Scientist: The target is a restriction endonuclease from Campylobacter sputorum, or possibly one domain of it: MGFLKDFLKFIFVDEKKEAQREIGRKFVGDKYELQIGAYYKKQGYKIFYNGLNKGKKDGGIDLICYKGKEALLIQCKNWRKQVNQDNIRKFIGDCYIHIRKNERYLKNKNIRKIFVSSNGNLSIATRLFLRDNKNEVEFKHIEYK

The starting design is a 76-residue minibinder: SMSEKEAKQYMAIAEDMIELLDKITPTDEVKLLKKEAREIYKMAKNGEDLNSVQMKAFMVANGVEEAIEEDKKAKA

Predicted structure:
């Protein structure tokens, strides 16, 4: 089954090899997305870098990760400012739109929606929102390296 | 939209998916995956949006790998 591994290398960015090839054209400004992809790849997930082909700046799902019955829908933000409640609400909405469009592929998956941020500081209001909605979204702080 | 080189690459990927699926028991899921691989072929041949083709290929490839693994377990 070497074909599928070669195919996966063609579609899925290898953190070291494809990032070096893509830095000059597509990925120079998205090093944080590559870092987060590597984080999940080390845990055994197959990573689709959805952000590679986005020209939009309004956000959405940056990574889609599969491992067995798990599917992760991930947004990555490397902001100086704090992530706020509106950012997280938009992400949840974007995830539901994606799930609805791709129900055939996701119906047997345990879906997790993860907002990953290099800035781990959150207002009290945002922390309460996340607590009250822990079944809808997860927030994860991962330092930018 | 896709370049001609990219279209040829995804058409070949779709053909390889079908070839792999032809080697395992044709369950309902395997038949559906083959239909979706043929759709990837068509989308690529028609020069449709690269990101759309890539995302569909990613999702279908995951299904193909799962189907092959399930076929191996059923025959062990």
């Amino acid at each position: 089954m070497g074909f599928l591994k070669d195919f996966l290398k063609f579609i899925f960015v290898d953190e070291k090899k494809e990032a070096q090839r893509e830095i000059g054209r597509k990925f120079v400004g998205d090093k944080y997305e590559l870092q987060i992809g590597a984080y999940y790849k080390k845990q055994g997930y197959k990573i689709f870098y959805n952000g590679l082909n986005k020209g939009k700046k309004d956000g959405g799902i940056d990574l889609i990760c599969y491992k067995g019955k798990e599917a992760l829908l991930i947004q990555c933000k490397n902001w100086r400012k704090q992530v706020n409640q509106d950012n997280i609400r938009k992400f949840i909405g974007d995830c539901y739109i994606h799930i609805r469009k791709n129900e055939r592929y996701l119906k047997n998956k345990n879906i997790r929606k993860i907002f990953v941020s290099s800035n781990g500081n959150l207002s009290i209001a945002t922390r309460l929102f996340l607590r009250d909605n822990k079944n809808e979204v997860e927030f994860k702080h991962i330092e930018y390296k | 939209s896709m370049s001609e080189k990219e279209a040829k690459q995804y058409m070949a990927i779709a053909e390889d998916m079908i070839e792999l699926l032809d080697k395992i028991t044709p369950t309902d899921e395997v038949k559906l995956l083959k239909k979706e691989a043929r759709e990837i072929y068509k989308m690529a041949k028609n020069g449709e949006d690269l990101n759309s083709v890539q995302m569909k290929a990613f999702m279908v490839a995951n299904g193909v790998e799962e189907a092959i693994e399930e076929d191996k377990k059923a025959k062990a």

What does the site look like?

Colleague: The binder's first helix lies against hydrophobic residues near the target's N terminus, including F3, F7 and F10. Its second helix meets target R104 and Y105. Its third covers target strand residues F48 and Y66 and forms salt bridges with target K46 and K109. All structures and effects on binding here are computed, not measured. Each design is built on and compared with the baseline, the best so far.

Scientist: What happens with E29S in helix 2 and E65R in helix 3?

Colleague: The pair is predicted to impair binding. Binder E29 originally pairs with target R104, while binder E65 pairs with target K46 and touches L4. Neither replacement can be placed reliably. Removing two acids that face basic residues is a plausible cause, but their effects cannot be separated.

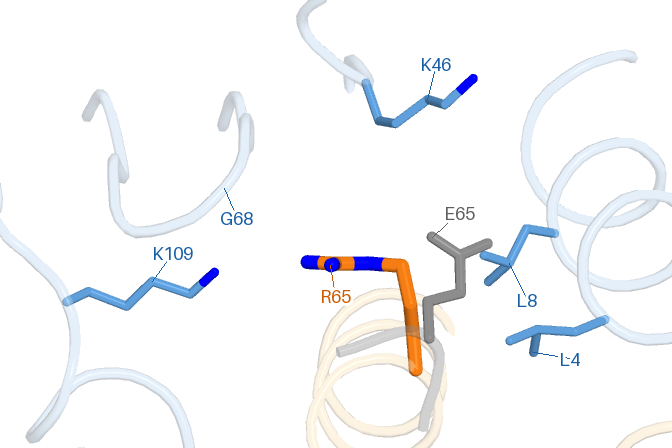
E65R with target L4, L8, K46, G68 and K109, showing the old side chain in gray, the new in orange and target residues in blue. In every panel, a dashed line is a polar contact in that particular model; the description keeps to bonds found in a majority of the models.

Scientist: And D16E in helix 1 with E36M in helix 2?

Colleague: Predicted binding is essentially unchanged. The longer binder E16 reaches target F3. Binder M36 still rests against target R104 and Y105 but lacks glutamate's salt bridge and hydrogen bond, and binder E29 loses its bridge too. New contacts from binder E39 and K56 to target Y105 may compensate. Neither change is kept.

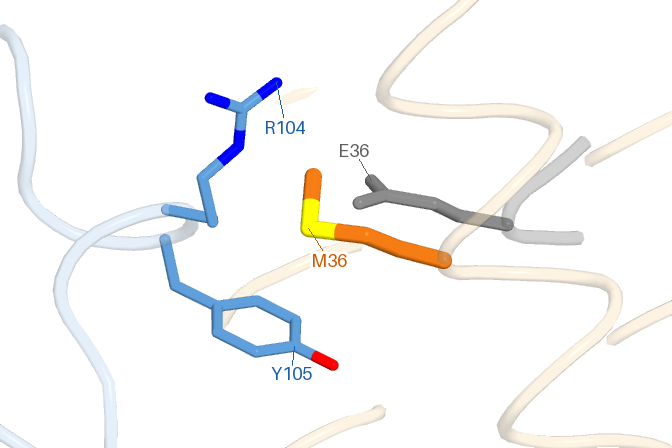
E36M beside target R104 and Y105.

Scientist: What about A61Y and E66Q, both in helix 3?

Colleague: That design scores below the baseline. Binder A61 touches target F7, and tyrosine adds target L4 and L8, while the neutral binder Q66 gives up a salt bridge to target K109. The ring's bulk or the missing charge could be responsible.

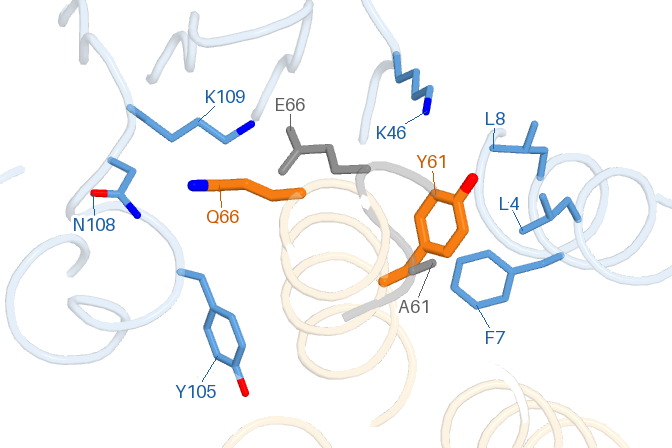
A61Y and E66Q with target L4, F7, L8, Y105, N108 and K109.

Scientist: How does N51H, in the same helix, fare?

Colleague: It is predicted to improve binding and becomes the baseline. The asparagine only grazes target F48 and N50, whereas histidine hydrogen-bonds to target N50 and rests against N53. A larger side chain that remains polar seems to suit these target amides.

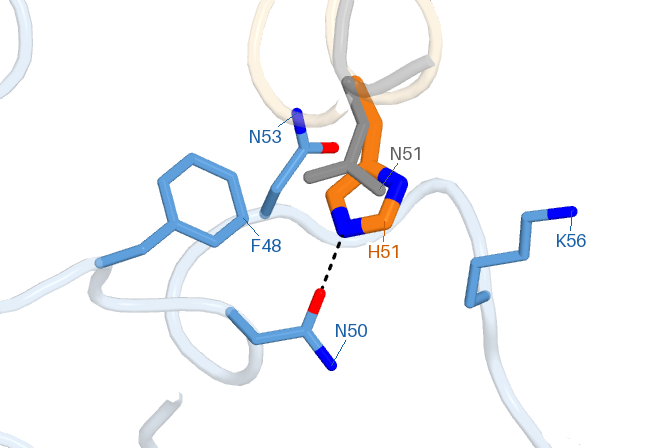
N51H with target F48, N50, N53 and K56.

Scientist: What do Q9K in helix 1 and A61G do?

Colleague: They give a predicted gain, and both are carried forward. The contacts explain little: binder position 9 loses target F10, and position 61 trades packing on target F7 for a faint touch of I11. Binder E65 does gain target L8, so removing the methyl group may let the helices settle differently, but neither change is isolated.

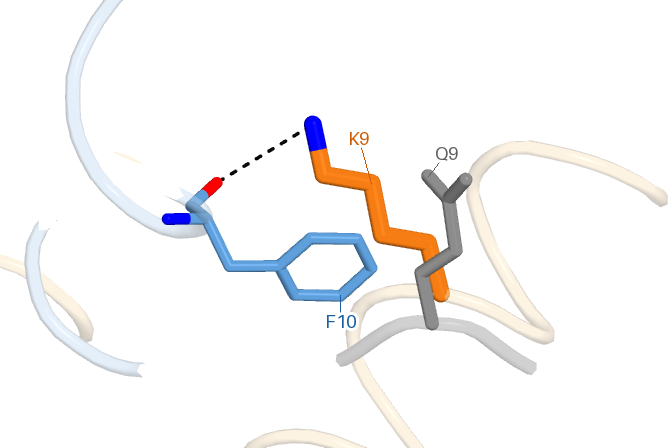
Q9K beside target F10.

Scientist: What if we make E29D?

Colleague: The predicted loss is large. Aspartate keeps the charge but is one methylene shorter, and it pairs with target K107 instead of R104. Binder K56 gains a hydrogen bond to target Y105 without rescuing the design. Reach appears to matter here, since the same charge is not enough.

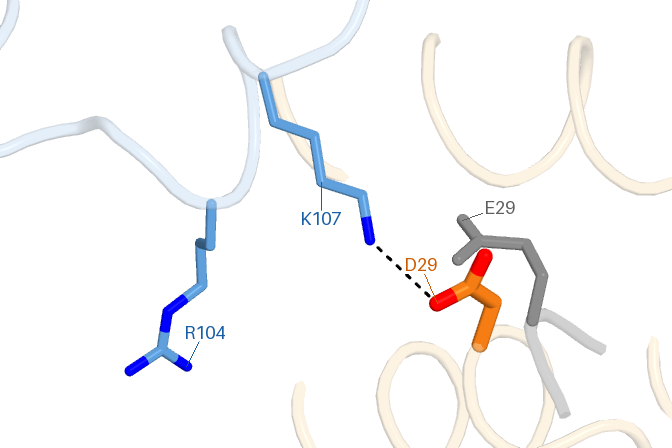
E29D with target R104 and K107.

Scientist: And Q54V in helix 3?

Colleague: It scores below the baseline. Valine keeps glutamine's contact with target F48 and adds target E15. Placing a nonpolar group beside that acid may be unhelpful, and beta-branched valine is generally less comfortable in a helix.

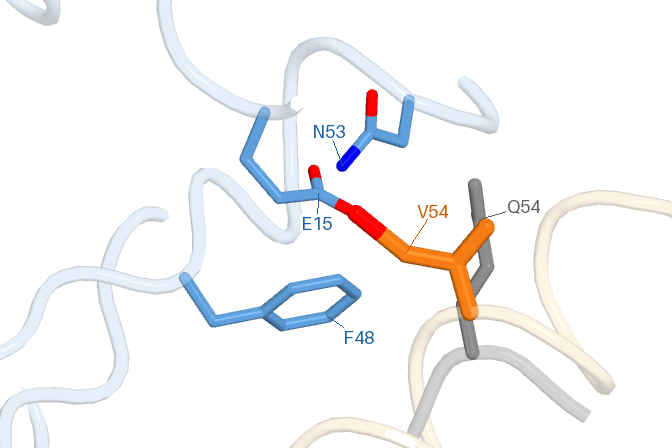
Q54V with target E15, F48 and N53.

Scientist: Suppose E36M is combined with G61H?

Colleague: That is predicted to impair binding greatly. Binder position 36 loses its polar bonds to target R104 and Y105, and binder H61 finds no stable partner. Binder E29, M17 and L20 also lose contacts, though E39, M55 and N62 gain some. Since E36M is tolerated alongside D16E, I suspect bulk at 61, although the baselines differ.

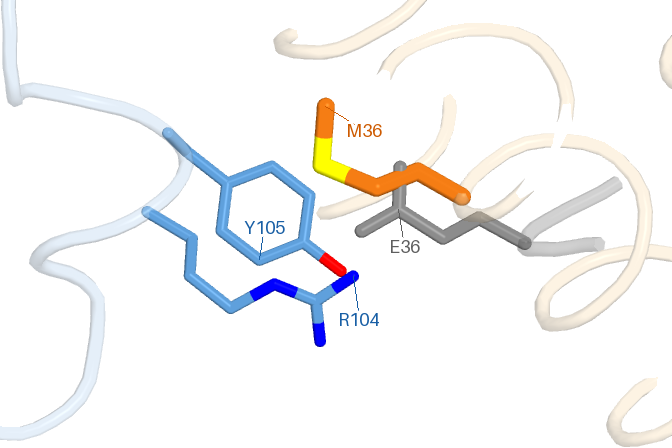
E36M with target R104 and Y105.

Scientist: How about E29F and L33R in helix 2?

Colleague: This design scores far below the baseline. Binder F29 cannot form the salt bridge to target R104 and makes no lasting contact, while R33, like the leucine it replaces, only brushes that arginine. Binder K56 also ends up near it. Removing an acid while adding positive charge probably makes this patch repulsive.

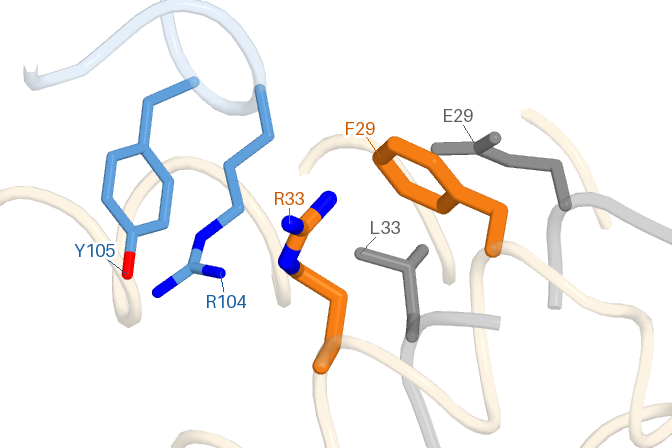
L33R and E29F with target R104 and Y105.

Scientist: What comes of D16N with Q54Y?

Colleague: A predicted loss, despite added contacts. Binder N16 now touches target F7. Binder Y54 retains target F48, reaches target E15 and E18, and hydrogen-bonds to the latter. These contacts do not explain the result, though both designs replacing binder Q54 fall short.

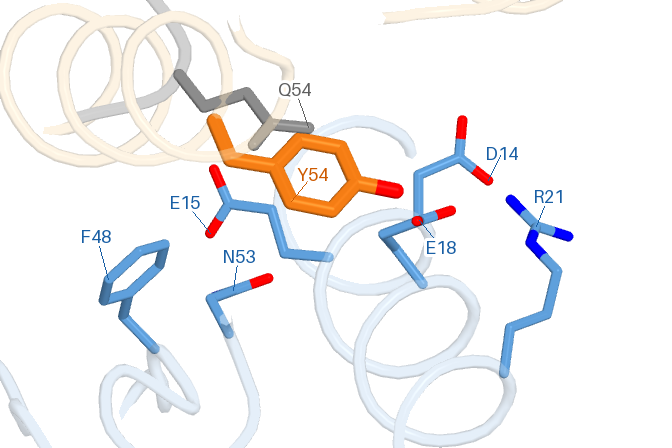
Q54Y with target D14, E15, E18, R21, F48 and N53.

Scientist: And L32D in helix 2?

Colleague: It brings a large predicted loss. The leucine lies against target R104, whereas aspartate makes no stable contact, and binder E29 loses its bridge to that arginine. A nearby acid does not guarantee a salt bridge. Aspartate may instead repel the binder's neighboring glutamates or weaken the helix.

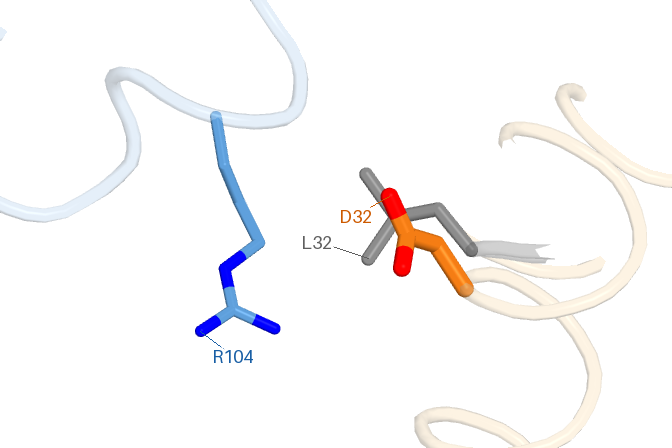
L32D beside target R104.

Scientist: What about E36D together with M55P in helix 3?

Colleague: The pair scores far below the baseline. Binder D36 keeps the polar bonds to target R104 and Y105 but no longer packs against the tyrosine. Binder P55 still touches target F48, yet binder H51 loses target N50 and K54. Proline lacks a backbone amide hydrogen and may distort the helix, though the shorter acid could contribute.

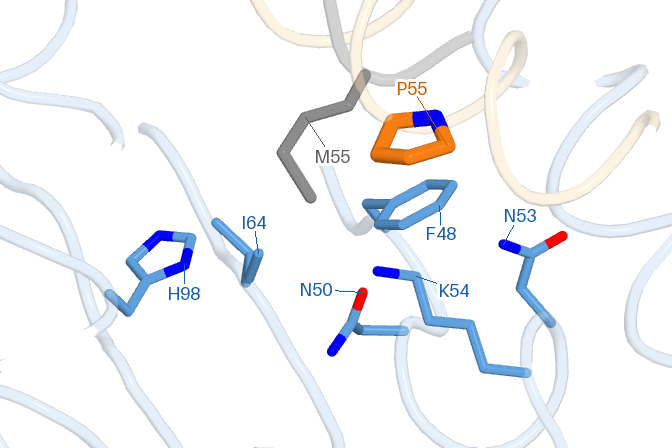
M55P with target F48, N50, N53, K54, I64 and H98.

Scientist: How do M55L and M59Y in helix 3 fare?

Colleague: They are predicted to improve binding, and both join the baseline. Binder L55 keeps target F48 and adds H98. Binder M59 touches target N102 and Y105; tyrosine keeps those, adds target I64, Y66, H98 and L106, and hydrogen-bonds to H98. Its ring seems to fill a largely hydrophobic space between strand and helix while its hydroxyl finds a partner. Still, the gain belongs to the pair.

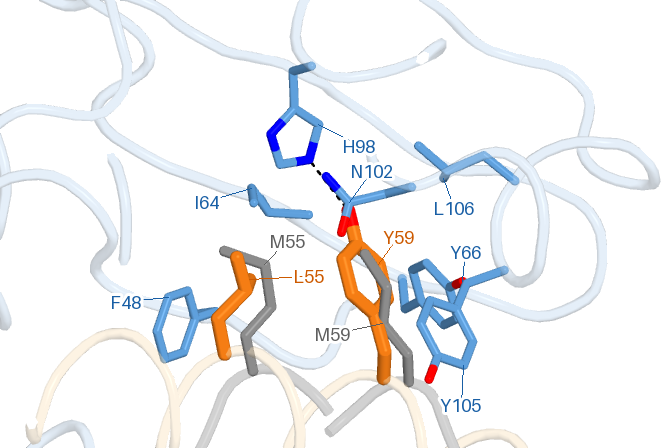
M59Y and M55L with target F48, I64, Y66, H98, N102, Y105 and L106.

Scientist: What do E6D in helix 1 and L32Q do?

Colleague: The design scores level with the baseline and is not kept. Shortening binder E6 removes a close approach to the like-charged target E18, but binder K9 and Y10 lose the bonds they make to target D14 and E15 in this baseline. Binder Q32 only skims target R104. That tolerance suggests L32D suffers from something specific to aspartate, beyond lost packing.

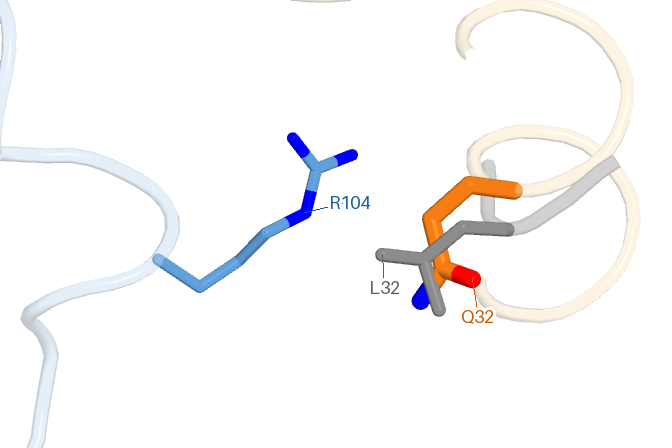
L32Q beside target R104.

Scientist: And L20R in helix 1?

Colleague: Predicted binding stays about the same, so leucine remains. It touches target L4 and F7, while arginine keeps only L4. The arginine's aliphatic stem may be an adequate substitute here.

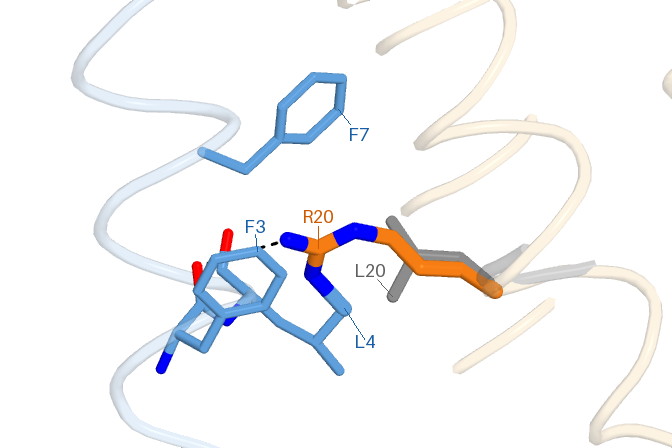
L20R with target F3, L4 and F7.

Scientist: What about S3T, in the binder's N-terminal loop?

Colleague: It makes no appreciable predicted difference and is not adopted. Neither side chain has a stable target contact, which fits that result, although binder F58 picks up target I47 elsewhere.

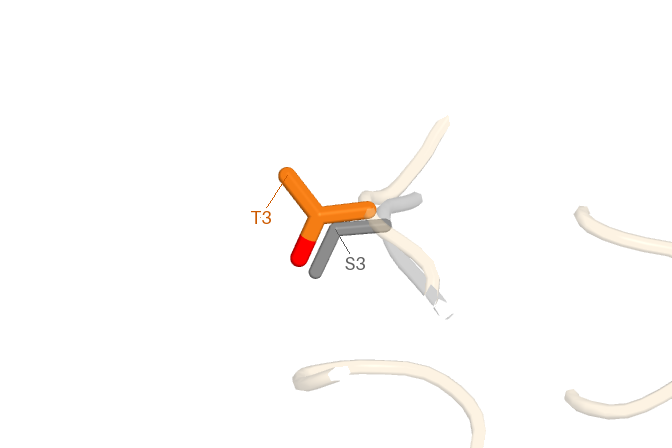
S3T, with no target residue near enough to draw.

Scientist: What does E29D do on the present baseline?

Colleague: It is again predicted to impair binding, though less severely. The bridge to target R104 disappears with no replacement partner, and binder L32 also loses that arginine. New contacts from binder K56 to target Y105 and binder F58 to target I47 do not make up for it. Glutamate's length again seems useful.

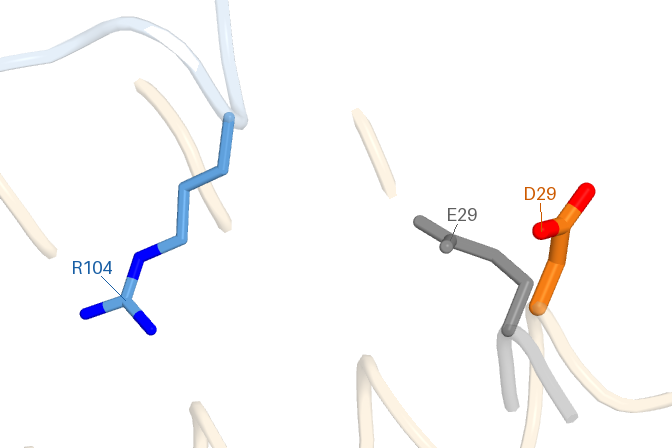
E29D beside target R104.

Scientist: Which design is best overall?

Colleague: The one carrying Q9K, N51H, M55L, M59Y and A61G, which scores far above the start and has a confidently predicted interface: SMSEKEAKKYMAIAEDMIELLDKITPTDEVKLLKKEAREIYKMAKNGEDLHSVQLKAFYVGNGVEEAIEEDKKAKA

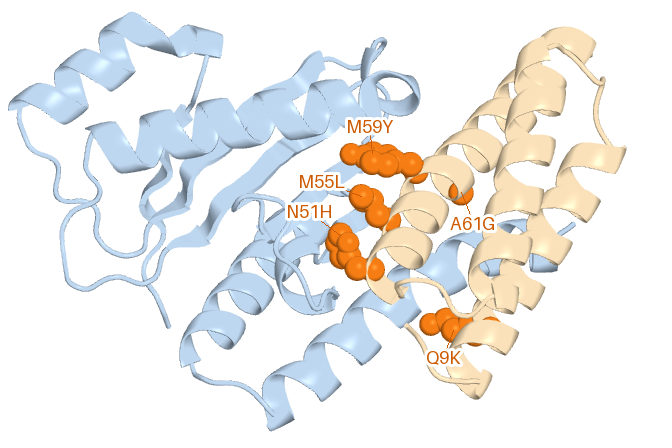
The whole final complex, with the target pale blue, the binder pale orange and side chains that differ from the start as orange spheres.

Scientist: So what does this target want from a binder?

Colleague: The predictions favor a hydrophobic center on helix 3: binder L55, F58 and Y59 covering target F48, I64 and Y66, with the binder's tyrosine hydrogen-bonding to target H98. Around it they favor polar residues, notably binder H51 against target N50, the only gain traced to a single change, and glutamine at 54. Binder E65 and E66 pair with target K46 and K109, though neither is tested alone.

On helix 2, they favor glutamate at 29 reaching target R104, with an uncharged residue at 32. Binder E36 bonds to target R104 and Y105, although one design loses the polar bonds of both glutamates without a net predicted cost. On helix 1, nonpolar binder I13, M17 and L20 cover target F7, with some latitude at 20.

The predictions disfavor aspartate at binder 29 or 32 and valine at 54. Paired changes also cast doubt on bulky residues at 61, proline at 55, tyrosine at 54 and extra positive charge near target R104. Added contacts alone do not ensure better predicted binding.